A nanobody meeting this site on bacterial cytochrome c6 faces a mixed chemical problem. Methionines, alanines and a proline offer nonpolar surface, but they lie among lysines and exposed backbone groups that are costly to take out of water. All structures and binding outcomes here are computed, with effects judged from predicted complexes rather than measured.

Target sequence: MNRMIRIGVAATLALSASVAMAQAGADTYKSKCAMCHGADGLAQTGAGKAMKVPSVKDFKPGDDLIAITTDGKGKMPSYKGKLTDPQIKEVVSYLKSLGK

Starting nanobody: QVQLQESGGGSVQAGGSLTLSCAASGYTDNIHLMGWFRQAPGKENEGVAAIIIFLDSITYADSVKGRFTISRDNAKDTVYLRMNSLKPEDTAIYYCASIRSDPGSHKITEYWGQGTQVTVSS

Residues are numbered sequentially along each chain, without an antibody numbering scheme. Every mutation is in the binder, and each variant is made from and compared with the best design so far, initially the starting nanobody.

Is Ile52 to Val, with Ile99 to Leu and Ser101 to Leu, favourable or unfavourable for binding?

Prediction: Strongly unfavourable. Ile52 in CDR2 rests on target Pro77 and Ile99 in CDR3 on target Met35, while Ser101 only grazes the target. The variant has no reliable bound pose, so the damage cannot be traced to one mutation.

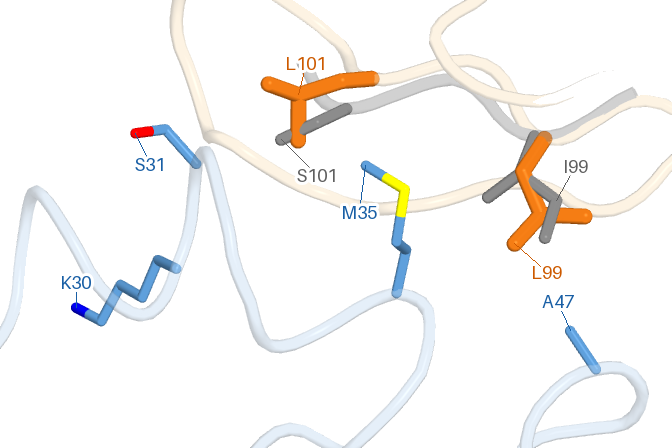
Ile99 to Leu and Ser101 to Leu are shown near target Lys30, Ser31 and Met35, with old side chains gray, new ones orange and target residues blue. Dashes in these pictures mark polar contacts in a single prediction; a bond that most other predictions lack is treated as absent in the text.

How would you characterise the impact of Phe54 to Met, Asp56 to Asn and Ser101 to Arg on the bound state?

Prediction: The bound state is destabilised. Phe54 in CDR2 lies against target Lys32, Tyr79, Lys82 and Leu83; methionine keeps only Lys32 and adds Met35. Asn56 stays peripheral and Arg101 meets target Ser31, but binder His32 loses its hydrogen bond to that serine's backbone. A ring may fill the patch at 54 better than a flexible chain.

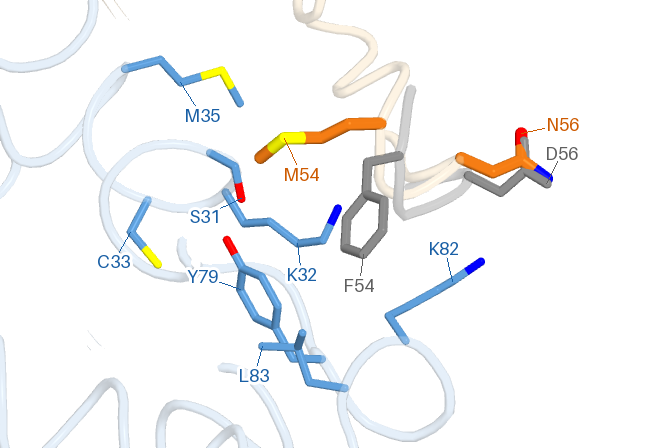
Phe54 to Met and Asp56 to Asn are shown with target Lys32, Met35, Tyr79, Lys82 and Leu83.

Briefly: Ile52 to Phe, Ser57 to Tyr and Ser101 to Val, and binding?

Prediction: They improve it. Phe52 spans target Met35 and Pro77, where isoleucine reached only the proline. Tyr57 in CDR2 settles on target Pro77 and Ser78, and Val101 on target Ser31. Broader nonpolar coverage plausibly helps, though the credit is shared. All three mutations are carried forward.

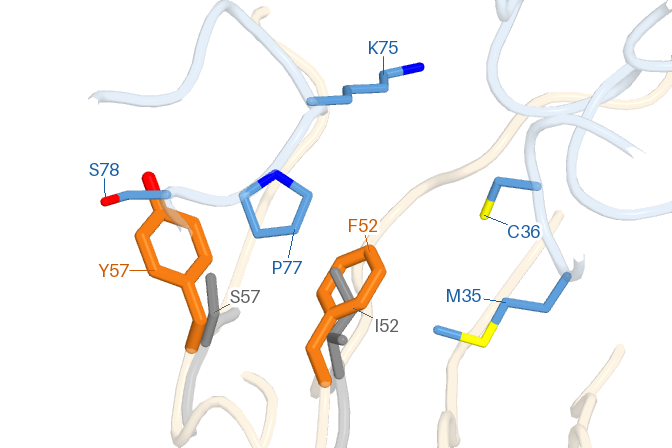
Ile52 to Phe and Ser57 to Tyr are shown with target Met35, Pro77 and Ser78.

For the variant with Leu33 to Phe, Leu55 to Asp and His106 to Asn, in which direction does binding change?

Prediction: Sharply downward, and no dependable complex emerges. Leu33 in CDR1 skirts target Met35 and Met51, Leu55 in CDR2 lies on target Pro77, Tyr79 and Lys82, and His106 in CDR3 meets target Asp27 and Lys30. Putting a charge on the largely nonpolar surface at 55 is one possible cost.

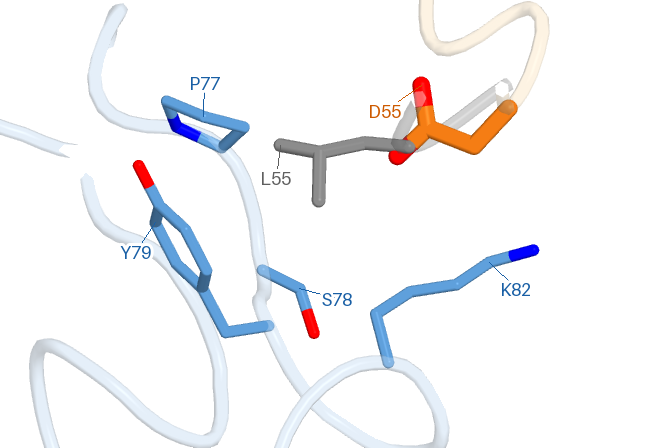
Leu55 to Asp is overlaid on the earlier design's pose beside target Pro77, Tyr79 and Lys82.

What is the binding consequence of Tyr57 to Ser, His106 to Thr and Glu110 to Tyr?

Prediction: Greatly reduced binding, without a credible pose. Besides altering the contacts at 57 and 106, the variant removes CDR3's Glu110, which hydrogen-bonds to the backbone of target Gly46 and Ala47. A carboxylate suits backbone amides, and tyrosine probably cannot reproduce that fit.

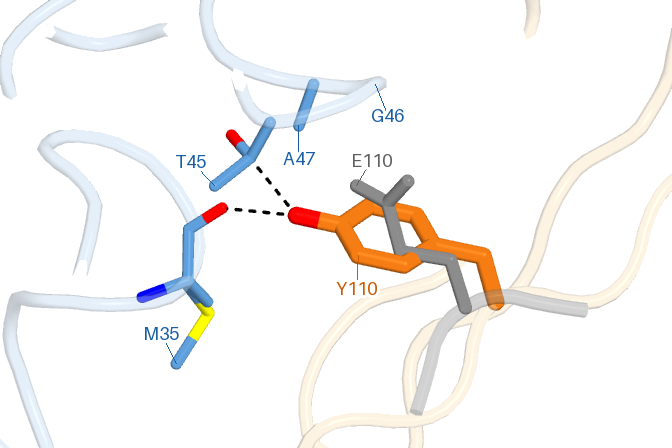
Glu110 to Tyr is shown with target Thr45, Gly46 and Ala47.

How would you describe the binding outcome of Thr59 to Asp with Ile99 to Val?

Prediction: Severely impaired binding. Asp59 in CDR2 turns a packing contact with target Lys75 into a salt bridge. However, the shorter Val99 scarcely reaches target Met35, and binder Phe52 slips off that methionine too. An exposed ion pair may be poor compensation for lost nonpolar packing.

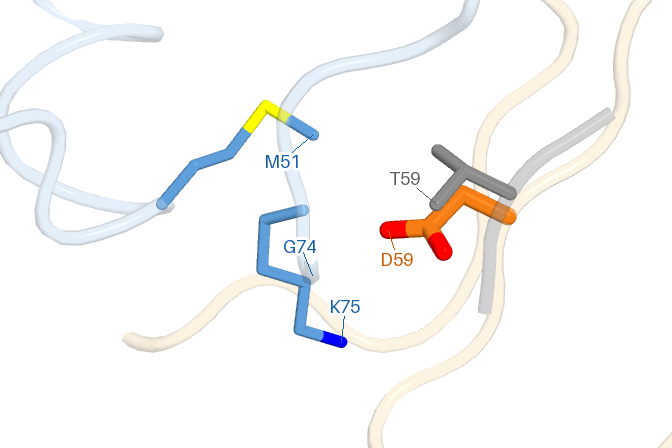
Thr59 to Asp is shown with target Met51, Gly74 and Lys75.

Is His32 to Ser, with Phe52 to Tyr and Phe54 to Asp, favourable or unfavourable?

Prediction: Neither; it looks roughly neutral. Ser32 in CDR1 still touches target Met35 but lacks the hydrogen bond to target Ser31, and Asp54 gives up packing on target Lys32 and Tyr79. Tyr52 keeps the ring's contacts and adds a hydrogen bond to the backbone of target Lys75. Gains and losses may cancel, and the variant is not kept.

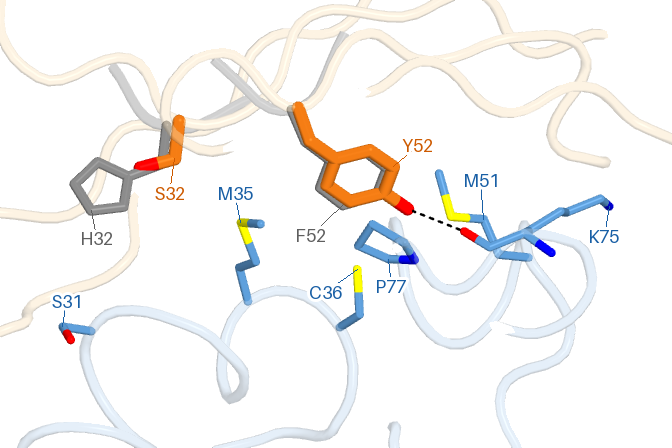
Phe52 to Tyr and His32 to Ser are shown with target Ser31, Met35, Lys75 and Pro77.

What do Leu33 to Ile and Arg100 to Phe do to the bound state?

Prediction: It is heavily destabilised. Ile33 gains contact with target Met35 as binder Phe52 loses it, and framework Phe37 and Gly47 each lose a contact. Position 100 in CDR3 has no lasting target contact with either side chain. The contacts do not clearly explain so large a drop.

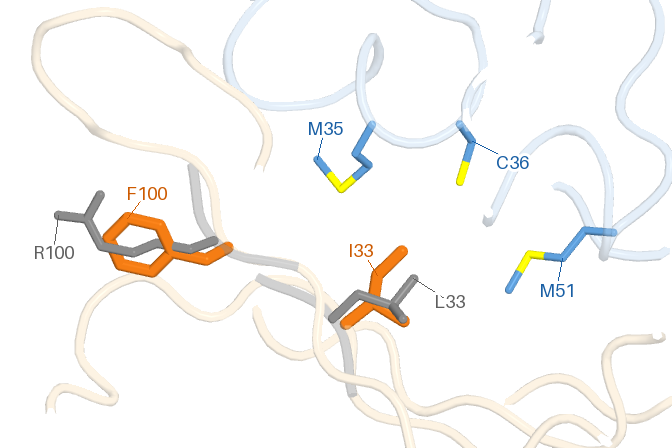
Leu33 to Ile and Arg100 to Phe are shown with target Met35, Cys36 and Met51.

Briefly: Thr59 to Trp with Glu110 to Phe, and binding?

Prediction: They impair it badly, leaving no trustworthy pose. Tryptophan adds much bulk where threonine met target Lys75, and phenylalanine cannot make glutamate's hydrogen bonds to target Gly46 and Ala47. Both aromatic replacements of Glu110 accompany a large decline, though neither is tested alone.

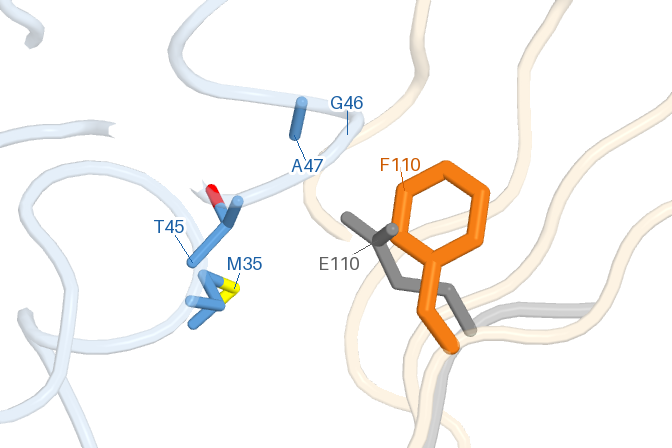
Glu110 to Phe is shown with target Thr45, Gly46 and Ala47.

Which way does binding move with Leu33 to Ala, Asp56 to Tyr and Ile99 to Phe?

Prediction: Steeply downward. Asp56 only brushes target Lys82, whereas the other two positions border target Met35. Shrinking one and enlarging the other may spoil the fit around that methionine, but the model gives no convincing complex in which to check.

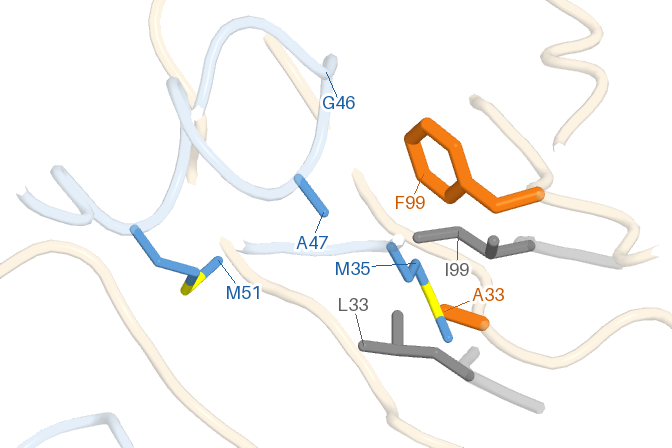
Ile99 to Phe and Leu33 to Ala are shown with target Met35, Ala47 and Met51.

How would you summarise the consequence of Phe52 to Ser with Tyr57 to His?

Prediction: Much reduced binding, with no settled pose. Both original rings lie on target Pro77, and Phe52 also covers target Met35. Serine is probably too small and polar to bridge these two nonpolar side chains.

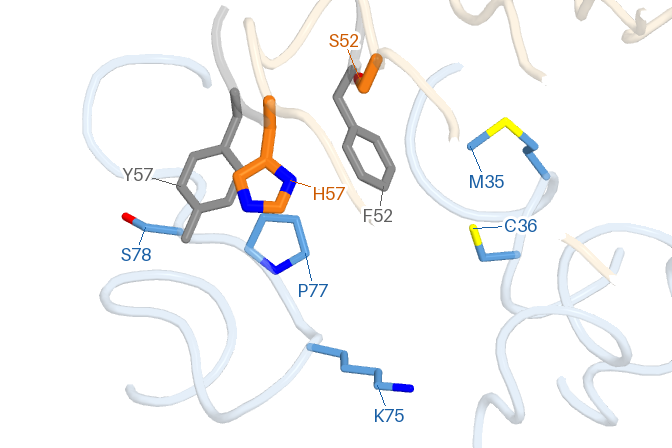
Phe52 to Ser and Tyr57 to His are shown with target Met35, Pro77 and Ser78.

What binding outcome follows from Tyr57 to Ser with His106 to Tyr?

Prediction: Improved binding. Tyr106 keeps histidine's contacts with target Asp27 and Lys30 and extends to target Ser31, plausibly because its larger ring covers more of that helix. Ser57 largely lets go of target Pro77, which binder Thr59 now touches. The ring at 57 thus appears dispensable, pointing to 106 or 110 in the earlier Ser57 variant's decline. Both mutations are carried forward.

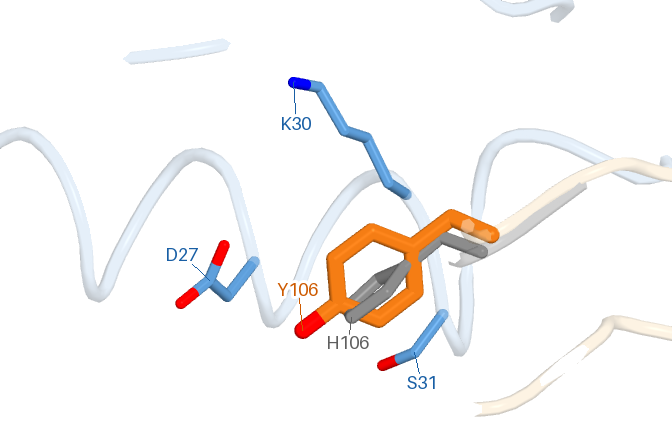
His106 to Tyr is shown with target Asp27, Lys30 and Ser31.

Is Leu33 to Gln with Phe52 to Ser favourable or unfavourable?

Prediction: Highly unfavourable, and the binder finds no assured pose. Leu33 and Phe52 both press on target Met35 in the best design so far. Making both polar probably strips the methionine of much of its hydrophobic cover.

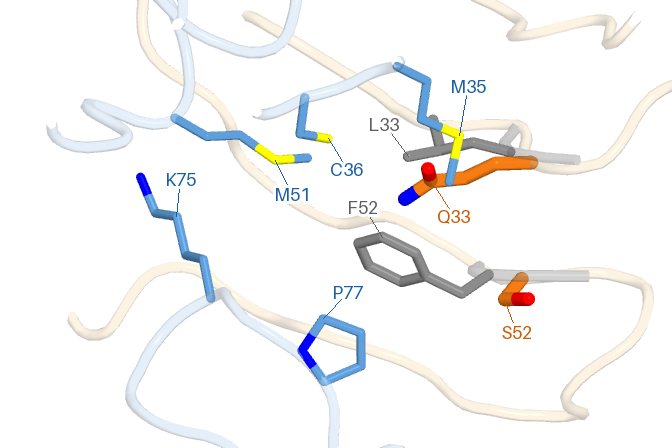
Leu33 to Gln and Phe52 to Ser are overlaid on the earlier design's pose near target Met35, Met51 and Pro77.

How do Phe54 to Trp and Thr59 to Val affect the bound state?

Prediction: It is stabilised. Trp54 keeps target Lys32 and Tyr79, reaches target Lys82 and Leu83, and makes a hydrogen bond with Lys82 that involves backbone. Val59 gives up threonine's hydrogen bond to the target Lys75 backbone but still lies against Lys75 and Pro77. The broad indole seems suited to the patch's nonpolar carbons, though its effect is not isolated. Both mutations are carried forward.

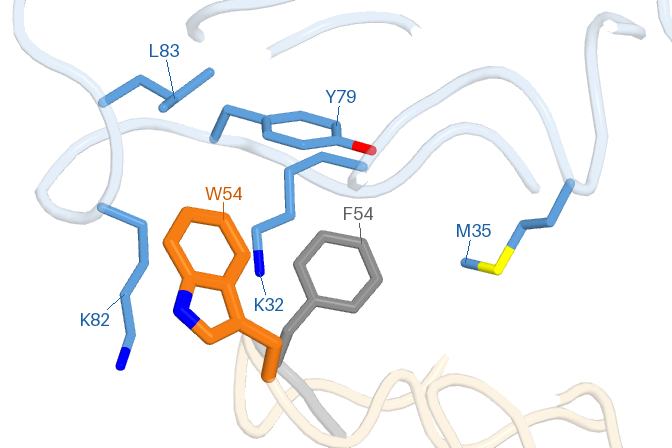
Phe54 to Trp is shown with target Lys32, Tyr79, Lys82 and Leu83.

Briefly: Tyr106 to Asp with Ile108 to Arg, and binding?

Prediction: They impair it greatly, and no reliable complex forms. Tyr106 hydrogen-bonds to target Asp27 in the best design so far, and aspartate could repel that partner. Arginine brings a charge where CDR3's Ile108 sits on nonpolar target Ala34 and Met35. Either could be costly.

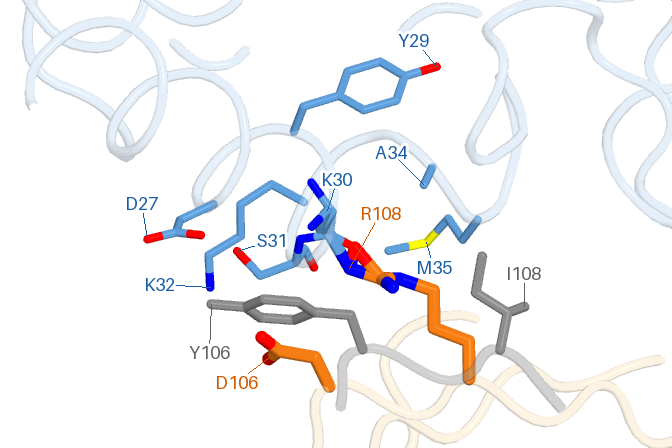
Ile108 to Arg and Tyr106 to Asp are shown with target Asp27, Lys30, Ala34 and Met35.

For Phe52 to Ile with Tyr106 to Leu, what is the direction of any change in binding?

Prediction: Far downward. Ile52 retains target Pro77 but loses target Met35. Leu106 still meets target Asp27 and Lys30, but without the hydrogen bond or the reach to target Ser31. Aliphatic side chains seem to cover too little at one or both positions.

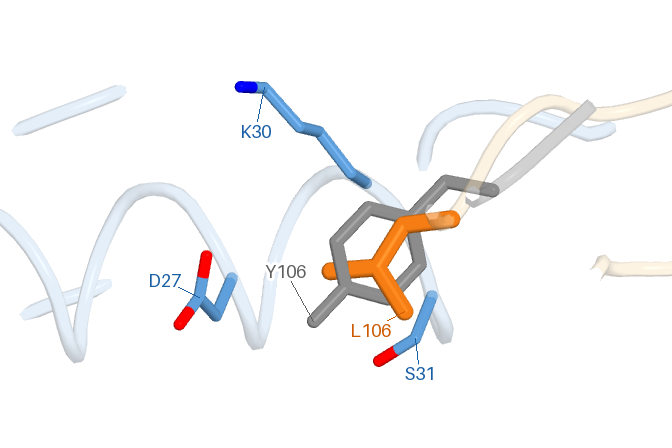
Tyr106 to Leu is shown with target Asp27, Lys30 and Ser31.

What is the consequence for binding of Leu33 to Val with Val59 to Tyr?

Prediction: Markedly reduced binding. Val33 nearly loses target Met35, and Tyr59 keeps target Lys75 but trades target Pro77 for Met51. Binder Phe52 also leaves Met35, and Tyr106 loses its hydrogen bond to target Asp27, suggesting that the binder shifts as a whole.

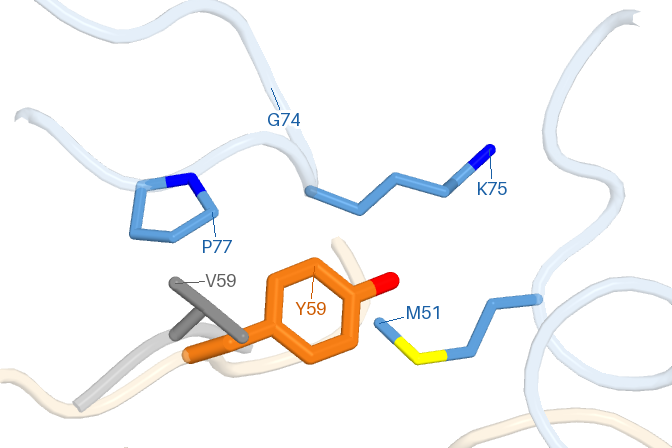
Val59 to Tyr is shown with target Met51, Lys75 and Pro77.

The best design overall carries Ile52 to Phe, Phe54 to Trp, Thr59 to Val, Ser101 to Val and His106 to Tyr, with position 57 back to serine. It has a confidently modelled interface and is predicted to bind far better than the start.

Final nanobody: QVQLQESGGGSVQAGGSLTLSCAASGYTDNIHLMGWFRQAPGKENEGVAAIFIWLDSIVYADSVKGRFTISRDNAKDTVYLRMNSLKPEDTAIYYCASIRVDPGSYKITEYWGQGTQVTVSS

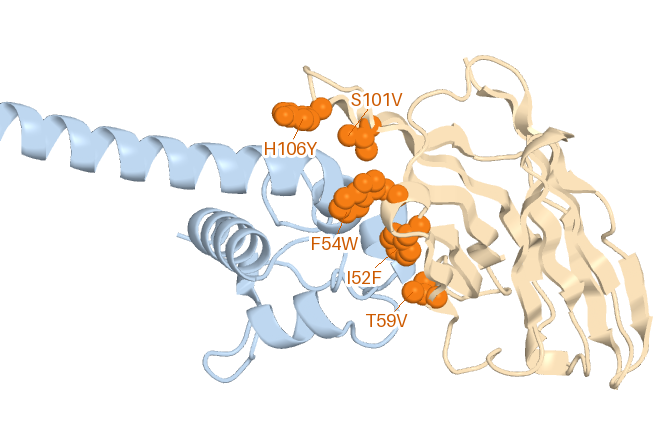
The final complex is shown with the target pale blue, the binder pale orange and side chains that differ from the start as orange spheres.

The predictions favour a largely nonpolar collar around target Met35, including binder Leu33, Ile99, Val101 and Ile108, with an aromatic ring at 52 bridging to target Pro77. They favour tryptophan at 54 and leucine at 55 against target Tyr79 and Lys82, a compact uncharged side chain at 59, tyrosine at 106 facing target Asp27, and glutamate at 110 for the backbone of target Gly46 and Ala47. Framework Phe37, Gly47 and Trp112 complete the interface, while 57 can stay small.

They disfavour reshaping 33 or 99, shrinking 52, adding bulk at 59, putting a ring at 110, and placing charge at 55, 59, 106 or 108. Because the mutations come in groups, each preference is an inference from combinations.